A binder for this esterase from Saprospira must recognise a surface of mixed chemistry. The site runs across several strands and their neighbouring loops, where charged and amide side chains lie among small hydrophobic groups and exposed backbone. Covering the nonpolar parts releases ordered water, but any polar group buried along with them needs a new partner. The problem is to meet both demands within the shape of a nanobody.

The target sequence is: MRVKLPLAKRYPFETPLSIRVNDLNYGNHLSNDRFLTLAHEARMRFFALLGYKETDFAGEDLIMSDAAQMFLAEGFWGQEIVIQIAVGDIYSLGFDLHYRFLRPEDQQEMARIKTALLCYNYQAKKLVRLPKEAAEKLEKYQGF

The starting nanobody sequence is: EVQLVESGGGLVQAGGSLRLSCVASGIVDNLDWMAWYRQPPGNERDWVATILTLGTYYADSVKGRFTVSRDNAKNTLYLQMNSLEPEDTATYYCWDRDREIWGQGTLVTVSS

Modelled complex:
């Protein structure tokens, strides 16, 4: 069964990124494994906008419980890409992020990614509740 | 059904300015991924500008001279064109990426 990821109705956050030499495969194309790396950078910028880090997300750490990817078009060196983020479902212990990769120059959708993130306490080695203030901030960026 | 209608084209002298509008009619919930293209006489359609939820992006040939913007209350996309040059002569089209629809175009002629 093929991975199918929904398109959000809106993507309230977005950030431009440039494809770098380190992101390329031998054919000068963006390597498929690099999409998660670029998504991570976009996610960190999104969290910074909220006033958070992955290791201080309203006082908690975050871990990733799952990810899924759809690859739709190749990326090339020198291209400017944009990564859009929409918050998906928000749970008592975490939330989903949905990412759309696109090229504004030719209107190409390049990939869709979904990551599930959970609040975690490394000292106690336990999942913990997503703080209410964080959930309220995340709600403003839901796109579904 | 959503339709896009461009307006604001015309004849202008080199160095002049024009503002193009693209009005989306019908039930429109967002205009979050829109673009302007232009087709010079006898040539293929070229990308001019893209507007996303937050960012704007421009072809090198128009950077610093053209500005794309959006008024969501009026369901209208704008292209402000300053310091026009004869090579800007073209039919200008707006494009809604998510709905995959084009407007019918508005002609801009820039004279020497």
């Amino acid at each position: 069964m093929r991975v199918k990821l929904p398109l959000a109705k809106r993507y309230p956050f977005e950030t431009p990124l440039s494809i770098r030499v380190n992101d390329l495969n031998y054919g000068n194309h963006l390597s498929n494994d690099r999409f998660l790396t670029l998504a991570h950078e976009a996610r960190m910028r999104f969290f910074a906008l909220l006033g958070y880090k992955e290791t201080d997300f309203a006082g908690e750490d975050l871990i990733m419980s799952d990810a899924a990817q759809m690859f739709l078009a190749e990326g090339f060196w020198g291209q400017e890409i944009v990564i859009q983020i929409a918050v998906g479902d928000i749970y008592s212990l975490g939330f989903d992020l949905h990412y759309r990769f696109l090229r504004p120059e030719d209107q190409q959708e390049m990939a869709r990614i979904k990551t599930a993130l959970l609040c975690y306490n490394y000292q106690a080695k336990k999942l913990v509740r997503l703080p209410k203030e964080a959930a309220e901030k995340l709600e403003k960026y839901q796109g579904f | 059904e959503v339709q896009l209608v461009e307006s604001g084209g015309g004849l202008v002298q080199a160095g002049g300015s024009l503002r193009l509008s693209c009005v989306a009619s019908g039930i429109v919930d967002n205009l979050d991924w829109m673009a302007w293209y232009r087709q010079p006489p006898g040539n293929e359609r070229d990308w001019v500008a893209t507007i996303l939820t937050l960012g704007t992006y421009y072809a090198d040939s128009v950077k610093g001279r053209f500005t794309v913007s959006r008024d969501n209350a009026k369901n209208t996309l704008y292209l402000q064109m300053n310091s026009l040059e004869p090579e800007d002569t073209a039919t200008y089209y707006c494009w809604d990426r998510d709905r995959e629809i084009w407007g019918q175009g508005t002609l801009v002629t820039v004279s020497s």

All structures and binding outcomes described here come from computation, not measurement. Residues are numbered sequentially along each chain, without an antibody numbering scheme. Each variant is compared with the parent sequence, the best design at that point, and all substitutions are in the binder.

The first variant, L54Y, alters a CDR2 leucine that rests against target Phe13 and Glu14 and hydrogen-bonds to Glu14 through its backbone. Judged against the parent sequence, its predicted hold on the target is far looser. No reliable bound structure emerges. A rigid ring may be hard to accommodate without disturbing the backbone bond.

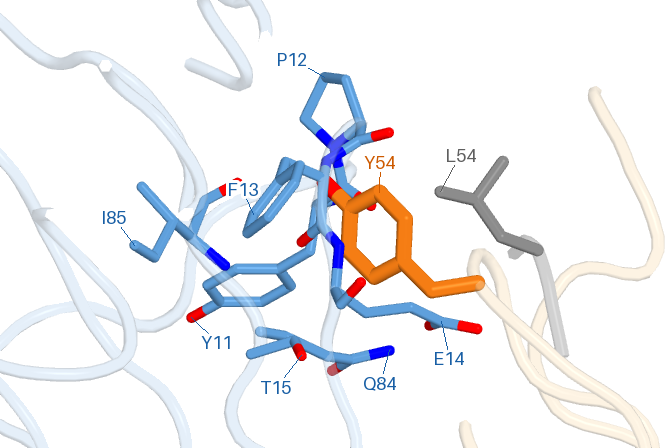
L54Y on the parent pose near target Phe13 and Glu14, with the old side chain gray, the new one orange and target residues blue. Dashes in these pictures mark polar contacts in a single prediction; the discussion ignores those that don't recur across predictions.

Y57F removes the hydroxyl from a CDR2 tyrosine lying against target Glu80, Val82 and Pro104. The substitution greatly weakens predicted binding, and the model cannot place the binder with confidence. The hydroxyl may suit the polar surroundings of Glu80, although it makes no identified hydrogen bond, so the contacts do not explain so large a loss.

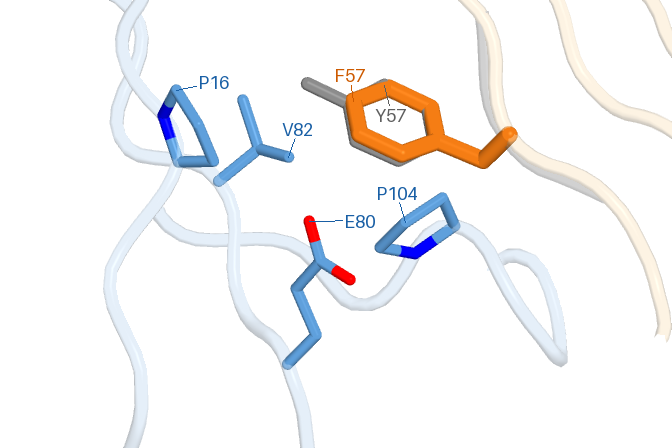
Y57F on the parent pose, with target Glu80, Val82 and Pro104.

A35S and L52K are introduced together. Ala35 in CDR1 only grazes target Gln107, while Leu52 in CDR2 sits against target Glu14, Val82 and Leu102. For this pair, computed binding is much lower, with no dependable pose. Lysine would bring a charge onto a largely hydrophobic patch, a plausible cost, but its effect cannot be separated from that of the serine.

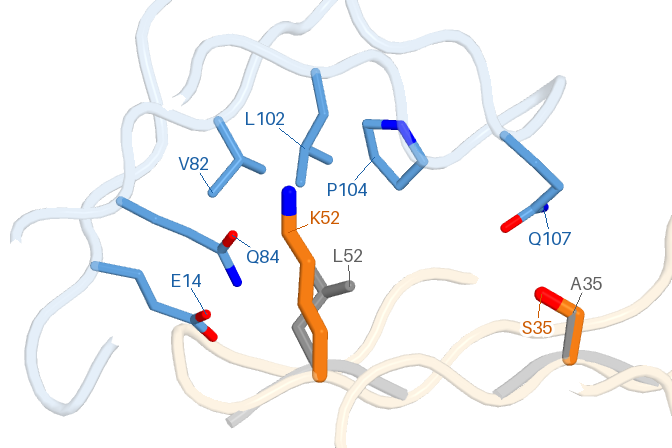
L52K and A35S on the parent pose, with target Val82, Leu102 and Gln107.

Another variant combines N30G, at a CDR1 asparagine in marginal contact with target Lys9 and Arg10, and Y57M, at the tyrosine covering target Glu80, Val82 and Pro104. Predicted affinity falls sharply relative to the parent sequence, and the binding mode is unresolved. Methionine, like phenylalanine, may be a poor replacement for the phenolic ring, though glycine could also loosen CDR1.

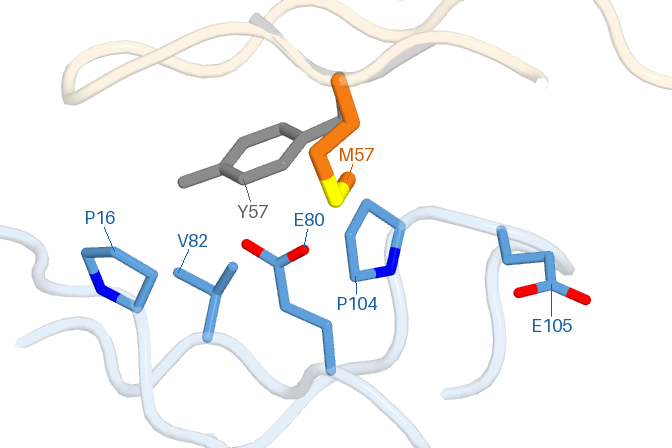
Y57M, from the variant also carrying N30G, on the parent pose with target Glu80, Val82 and Pro104.

L54V shortens the leucine beside target Phe13 and Glu14. The modelled consequence is greatly weakened binding, without a credible complex. Since a smaller residue fares as poorly as a larger one, bulk alone is an unlikely explanation. Leucine's particular shape may support the local conformation of CDR2.

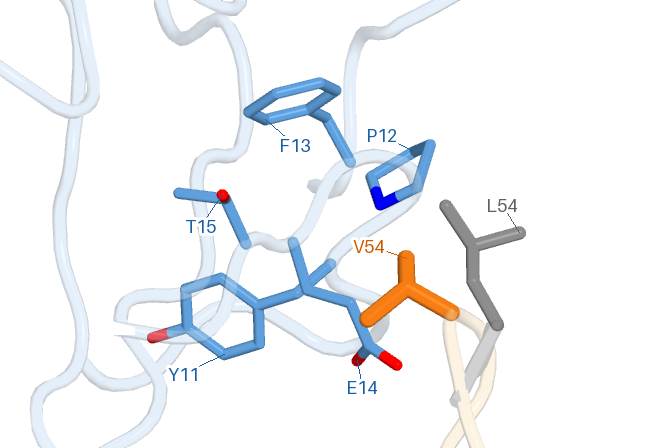
L54V on the parent pose, with target Phe13, Glu14 and Thr15.

D32I replaces a CDR1 aspartate that forms a salt bridge with target Arg10. This variant is predicted to bind better and becomes the parent sequence. Ile32 packs against target Arg10 and Tyr11, while binder Trp47 loses contact with target Pro104, and binder Leu54 with target Phe13. An exposed salt bridge often yields little once desolvation is paid for, and a nonpolar side chain may be better suited to lying beside the arginine's aliphatic stem and the tyrosine.

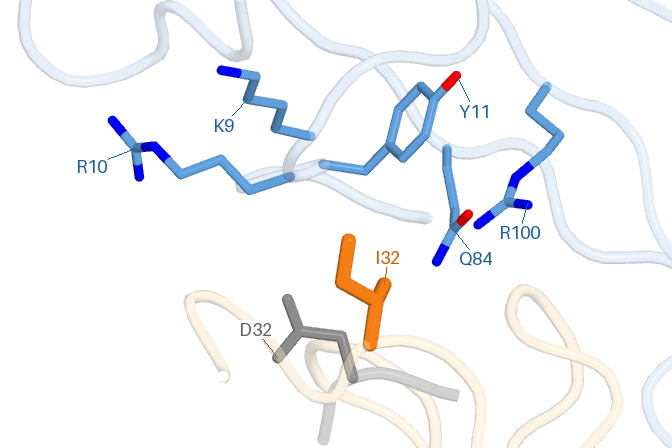
D32I, with target Lys9, Arg10 and Tyr11.

L52Y and D98R change the leucine now resting on target Val82 and Leu102, and a CDR3 aspartate that touches target Leu7 and pairs with target Arg100. The variant's modelled hold is far looser than the parent's, and no convincing pose is found. Tyrosine may crowd the hydrophobic patch, and arginine would turn an attraction to Arg100 into a repulsion. Either could be responsible.

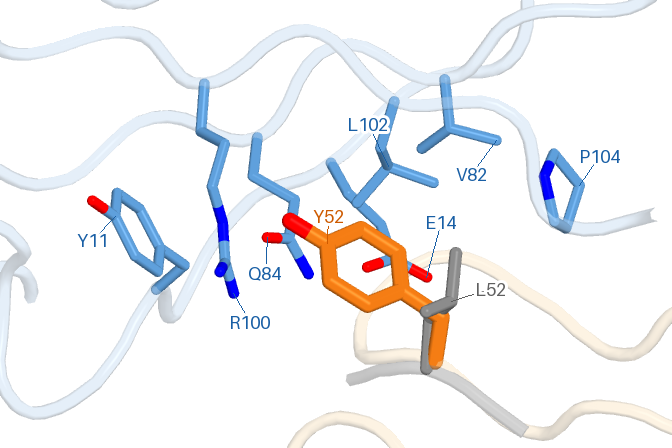
L52Y, from the variant also carrying D98R, on the parent pose with target Val82, Arg100 and Leu102.

L52N changes only the leucine over target Val82 and Leu102. It severely weakens predicted binding, leaving the binder's placement uncertain. Asparagine is close to leucine in size and branching, so this isolated substitution suggests that hydrophobicity matters here: an amide would give up water and find no hydrogen-bonding partner in these two side chains.

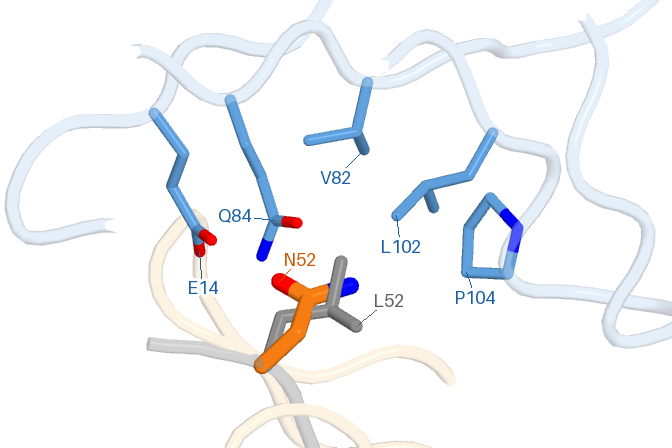
L52N on the parent pose, with target Val82 and Leu102.

L52W alters the same contact and is paired with R97T, at a CDR3 arginine that lies against target Gln107 and hydrogen-bonds to its backbone. Expected binding is much lower, with no trustworthy structure. Tryptophan is hydrophobic but may be too large, and threonine is probably too short to keep the arginine's bond. Their contributions are not separated.

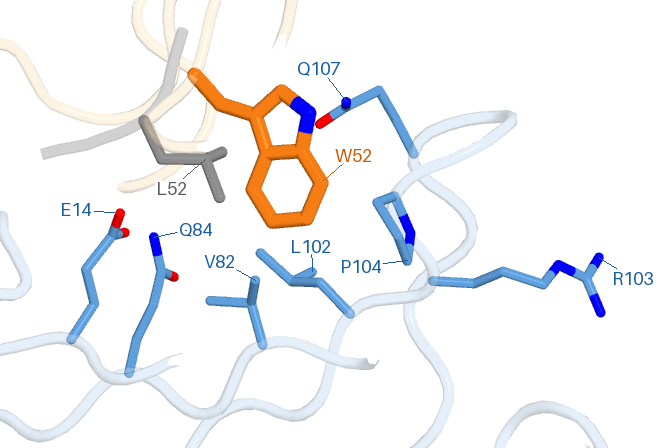
L52W, from the variant also carrying R97T, with target Val82, Leu102 and Gln107.

I32V removes one carbon from the isoleucine contacting target Arg10 and Tyr11. Predicted affinity roughly matches that of the parent sequence, which is retained. Val32 only brushes target Lys9, Arg10, Tyr11, Gln84 and Arg100. Close packing thus seems dispensable, and the earlier gain may owe more to replacing aspartate with a branched nonpolar residue.

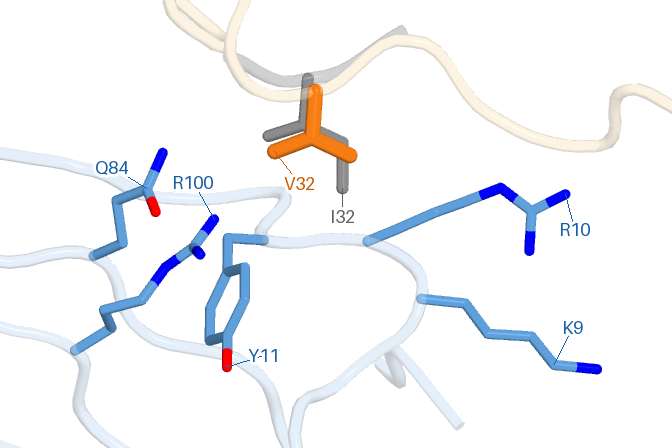
I32V, with target Arg10, Tyr11, Gln84 and Arg100.

N30R lengthens a CDR1 residue that makes only faint contact with target Lys9. The computed consequence is essentially preserved binding, and the substitution is not adopted. Arg30 packs against Lys9, but framework Tyr37 of the binder loses its hydrogen bond to target Gln107, so a modest gain and loss may cancel.

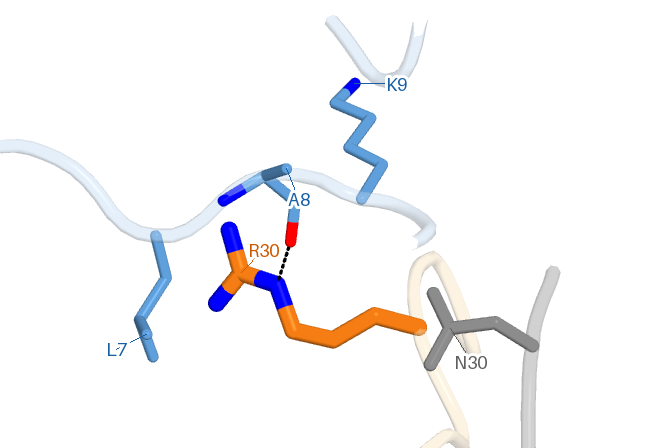
N30R, with target Leu7, Ala8 and Lys9.

L52R and D98A replace the leucine on target Val82 and Leu102 and the aspartate that meets target Leu7 and Arg100. This variant is predicted to bind far worse and is set aside. It has no well-defined pose. Placing a charge on the hydrophobic patch and deleting the salt bridge are both plausible penalties, and the first agrees with the result for asparagine.

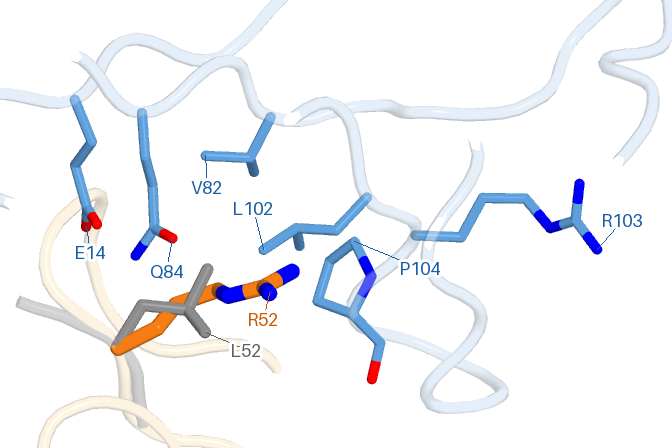
L52R, from the variant also carrying D98A, on the parent pose with target Val82 and Leu102.

V28I and G55L are made together. Val28 in CDR1 has no consistent target contact, and Gly55 in CDR2 hydrogen-bonds to target Glu14 through its backbone. The variant's predicted hold is firmer, and both substitutions enter the parent sequence. Leu55 keeps the backbone bond and packs against target Glu14, Thr15, Pro16 and Val82, whereas Ile28 still makes no lasting contact. Elsewhere, binder Ile32 gains contact with target Lys9, Tyr37 loses its bond to target Gln107, and Leu54 no longer packs on target Glu14. Covering surface that glycine left open is a likely benefit, but neither substitution is tested alone.

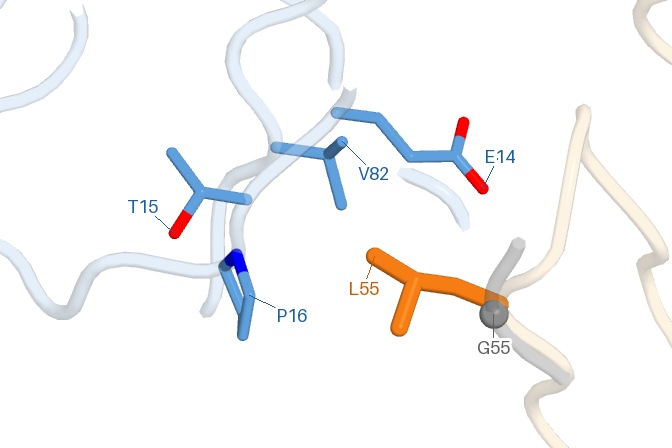
G55L, from the variant also carrying V28I, with target Glu14, Thr15, Pro16 and Val82.

I32V is made in this new parent, where the isoleucine touches target Lys9, Arg10 and Tyr11. It leaves predicted binding about unchanged, and isoleucine stays. Valine again makes only glancing contacts with these residues and with target Gln84 and Arg100, supporting the inference that this position tolerates either side chain.

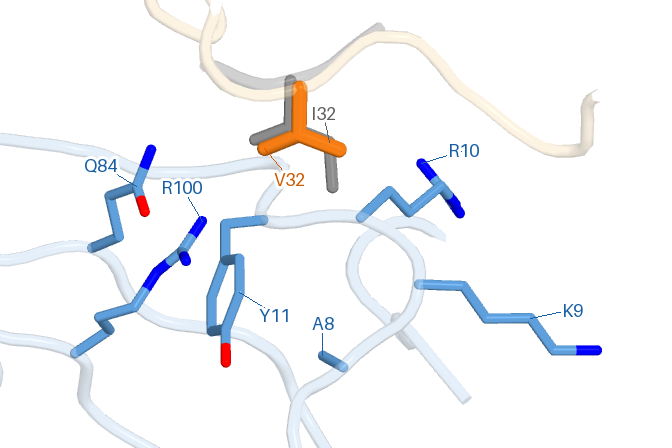
I32V, with target Lys9, Arg10 and Tyr11.

T50Y replaces a CDR2 threonine that sits against target Pro104 and hydrogen-bonds both to its backbone and to target Gln107. Modelled binding is far lower, and no confident complex results. Tyrosine retains a hydroxyl but carries it much farther from the main chain, probably overshooting these partners and crowding the target loop.

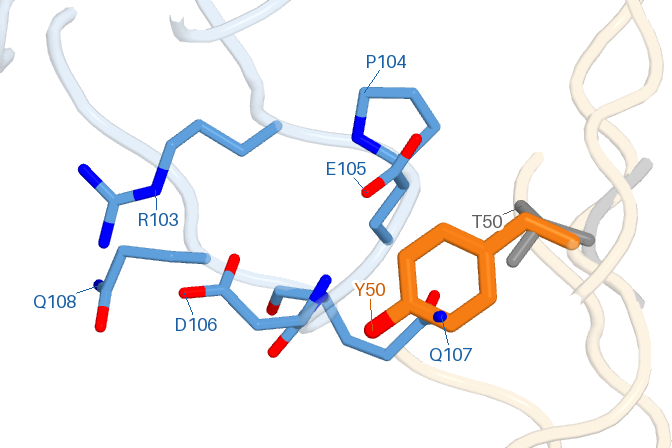
T50Y on the parent pose, with target Pro104, Glu105 and Gln107.

N30R is also made in the current parent, where Asn30 hydrogen-bonds to the backbone of target Lys9. Predicted affinity increases, and the variant becomes the parent sequence. Arg30 bonds to the backbone of target Leu7 and Ala8 and packs against Leu7 and Lys9, its length and guanidinium group apparently suiting the exposed carbonyls. The same substitution was neutral earlier, so its value seems to depend on context. The binder's Tyr37 bond is already absent here, and a small shift in pose may bring the carbonyls within reach.

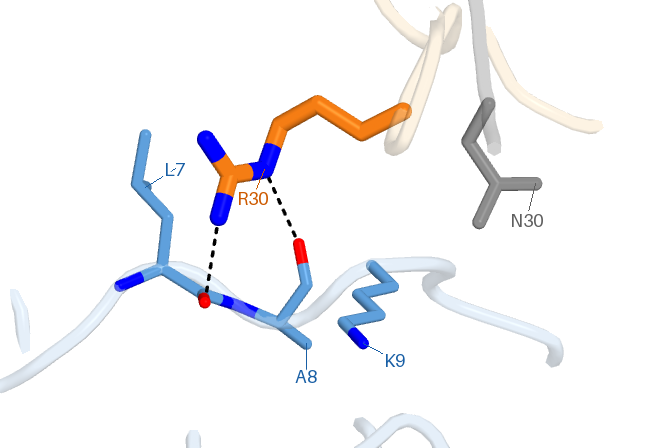
N30R, with the old binder laid onto the new pose beside target Leu7, Ala8 and Lys9.

T53E and D98E each introduce a glutamate. Thr53 in CDR2 hydrogen-bonds to the backbone of target Tyr11, rests on target Pro12 and Glu14, and bonds to Glu14 through its own backbone; Asp98 meets target Leu7 and Arg100. The computed consequence is much weaker binding, with no reliable pose, so neither is kept. Glu53 would remove a hydroxyl and put a negative charge beside Glu14, while the longer Glu98 could misalign the salt bridge. The loss cannot be assigned to either alone.

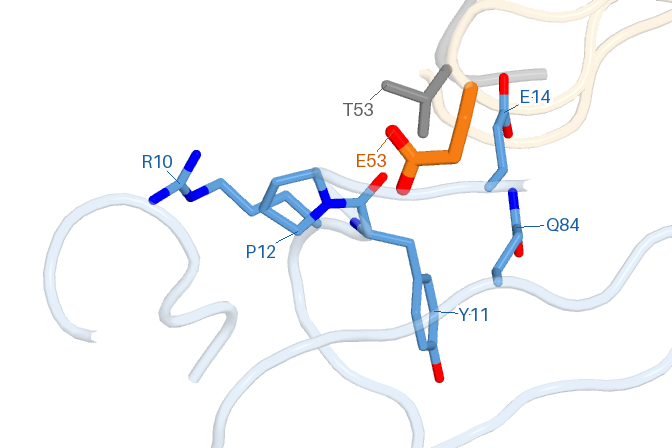
T53E, from the variant also carrying D98E, on the parent pose with target Tyr11, Pro12 and Glu14.

The best design overall carries V28I, N30R, D32I and G55L. It has a confidently modelled interface and is predicted to bind far better than the starting nanobody.

Its sequence is: EVQLVESGGGLVQAGGSLRLSCVASGIIDRLIWMAWYRQPPGNERDWVATILTLLTYYADSVKGRFTVSRDNAKNTLYLQMNSLEPEDTATYYCWDRDREIWGQGTLVTVSS

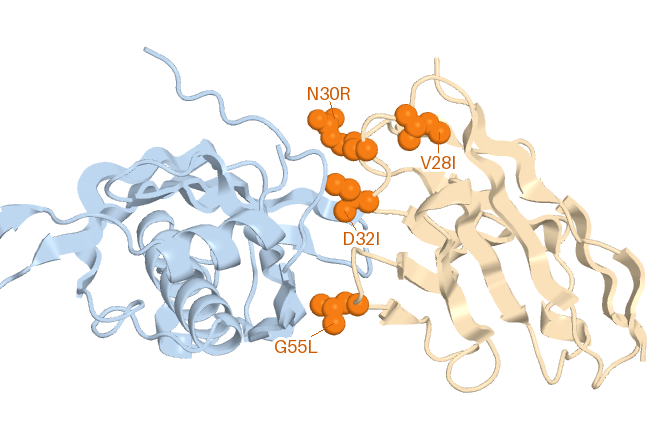
The final complex, with the target pale blue, the binder pale orange and side chains that differ from the start as orange spheres.

Against this target, the predictions favor preserving the CDR2 core. Binder position 50 suits a small hydroxyl side chain directed at target Pro104 and Gln107, position 52 a leucine over target Val82 and Leu102, and position 57 a tyrosine against Val82 and Pro104. Leucine is preferred at 54, although its final contact is through the backbone alone. Binder Thr53, Arg97 and Asp98 supply polar links to target Tyr11, Gln107 and Arg100, respectively, and seem worth keeping, though they are varied only in pairs with other positions. Binder Trp33, never varied, spans target Arg100, Leu102 and Gln107 through Glu109.

The predicted gains lie around this core: a branched nonpolar residue at binder position 32 beside target Arg10 and Tyr11, leucine at 55 over target Thr15 and Val82 (tested only with Ile28), and, in that background, arginine at 30 reaching the backbone of target Leu7 and Ala8. The predictions disfavor polar, and probably charged or oversized, residues at 52, a large ring at 50, tyrosine or valine at 54, and loss of the tyrosine hydroxyl at 57.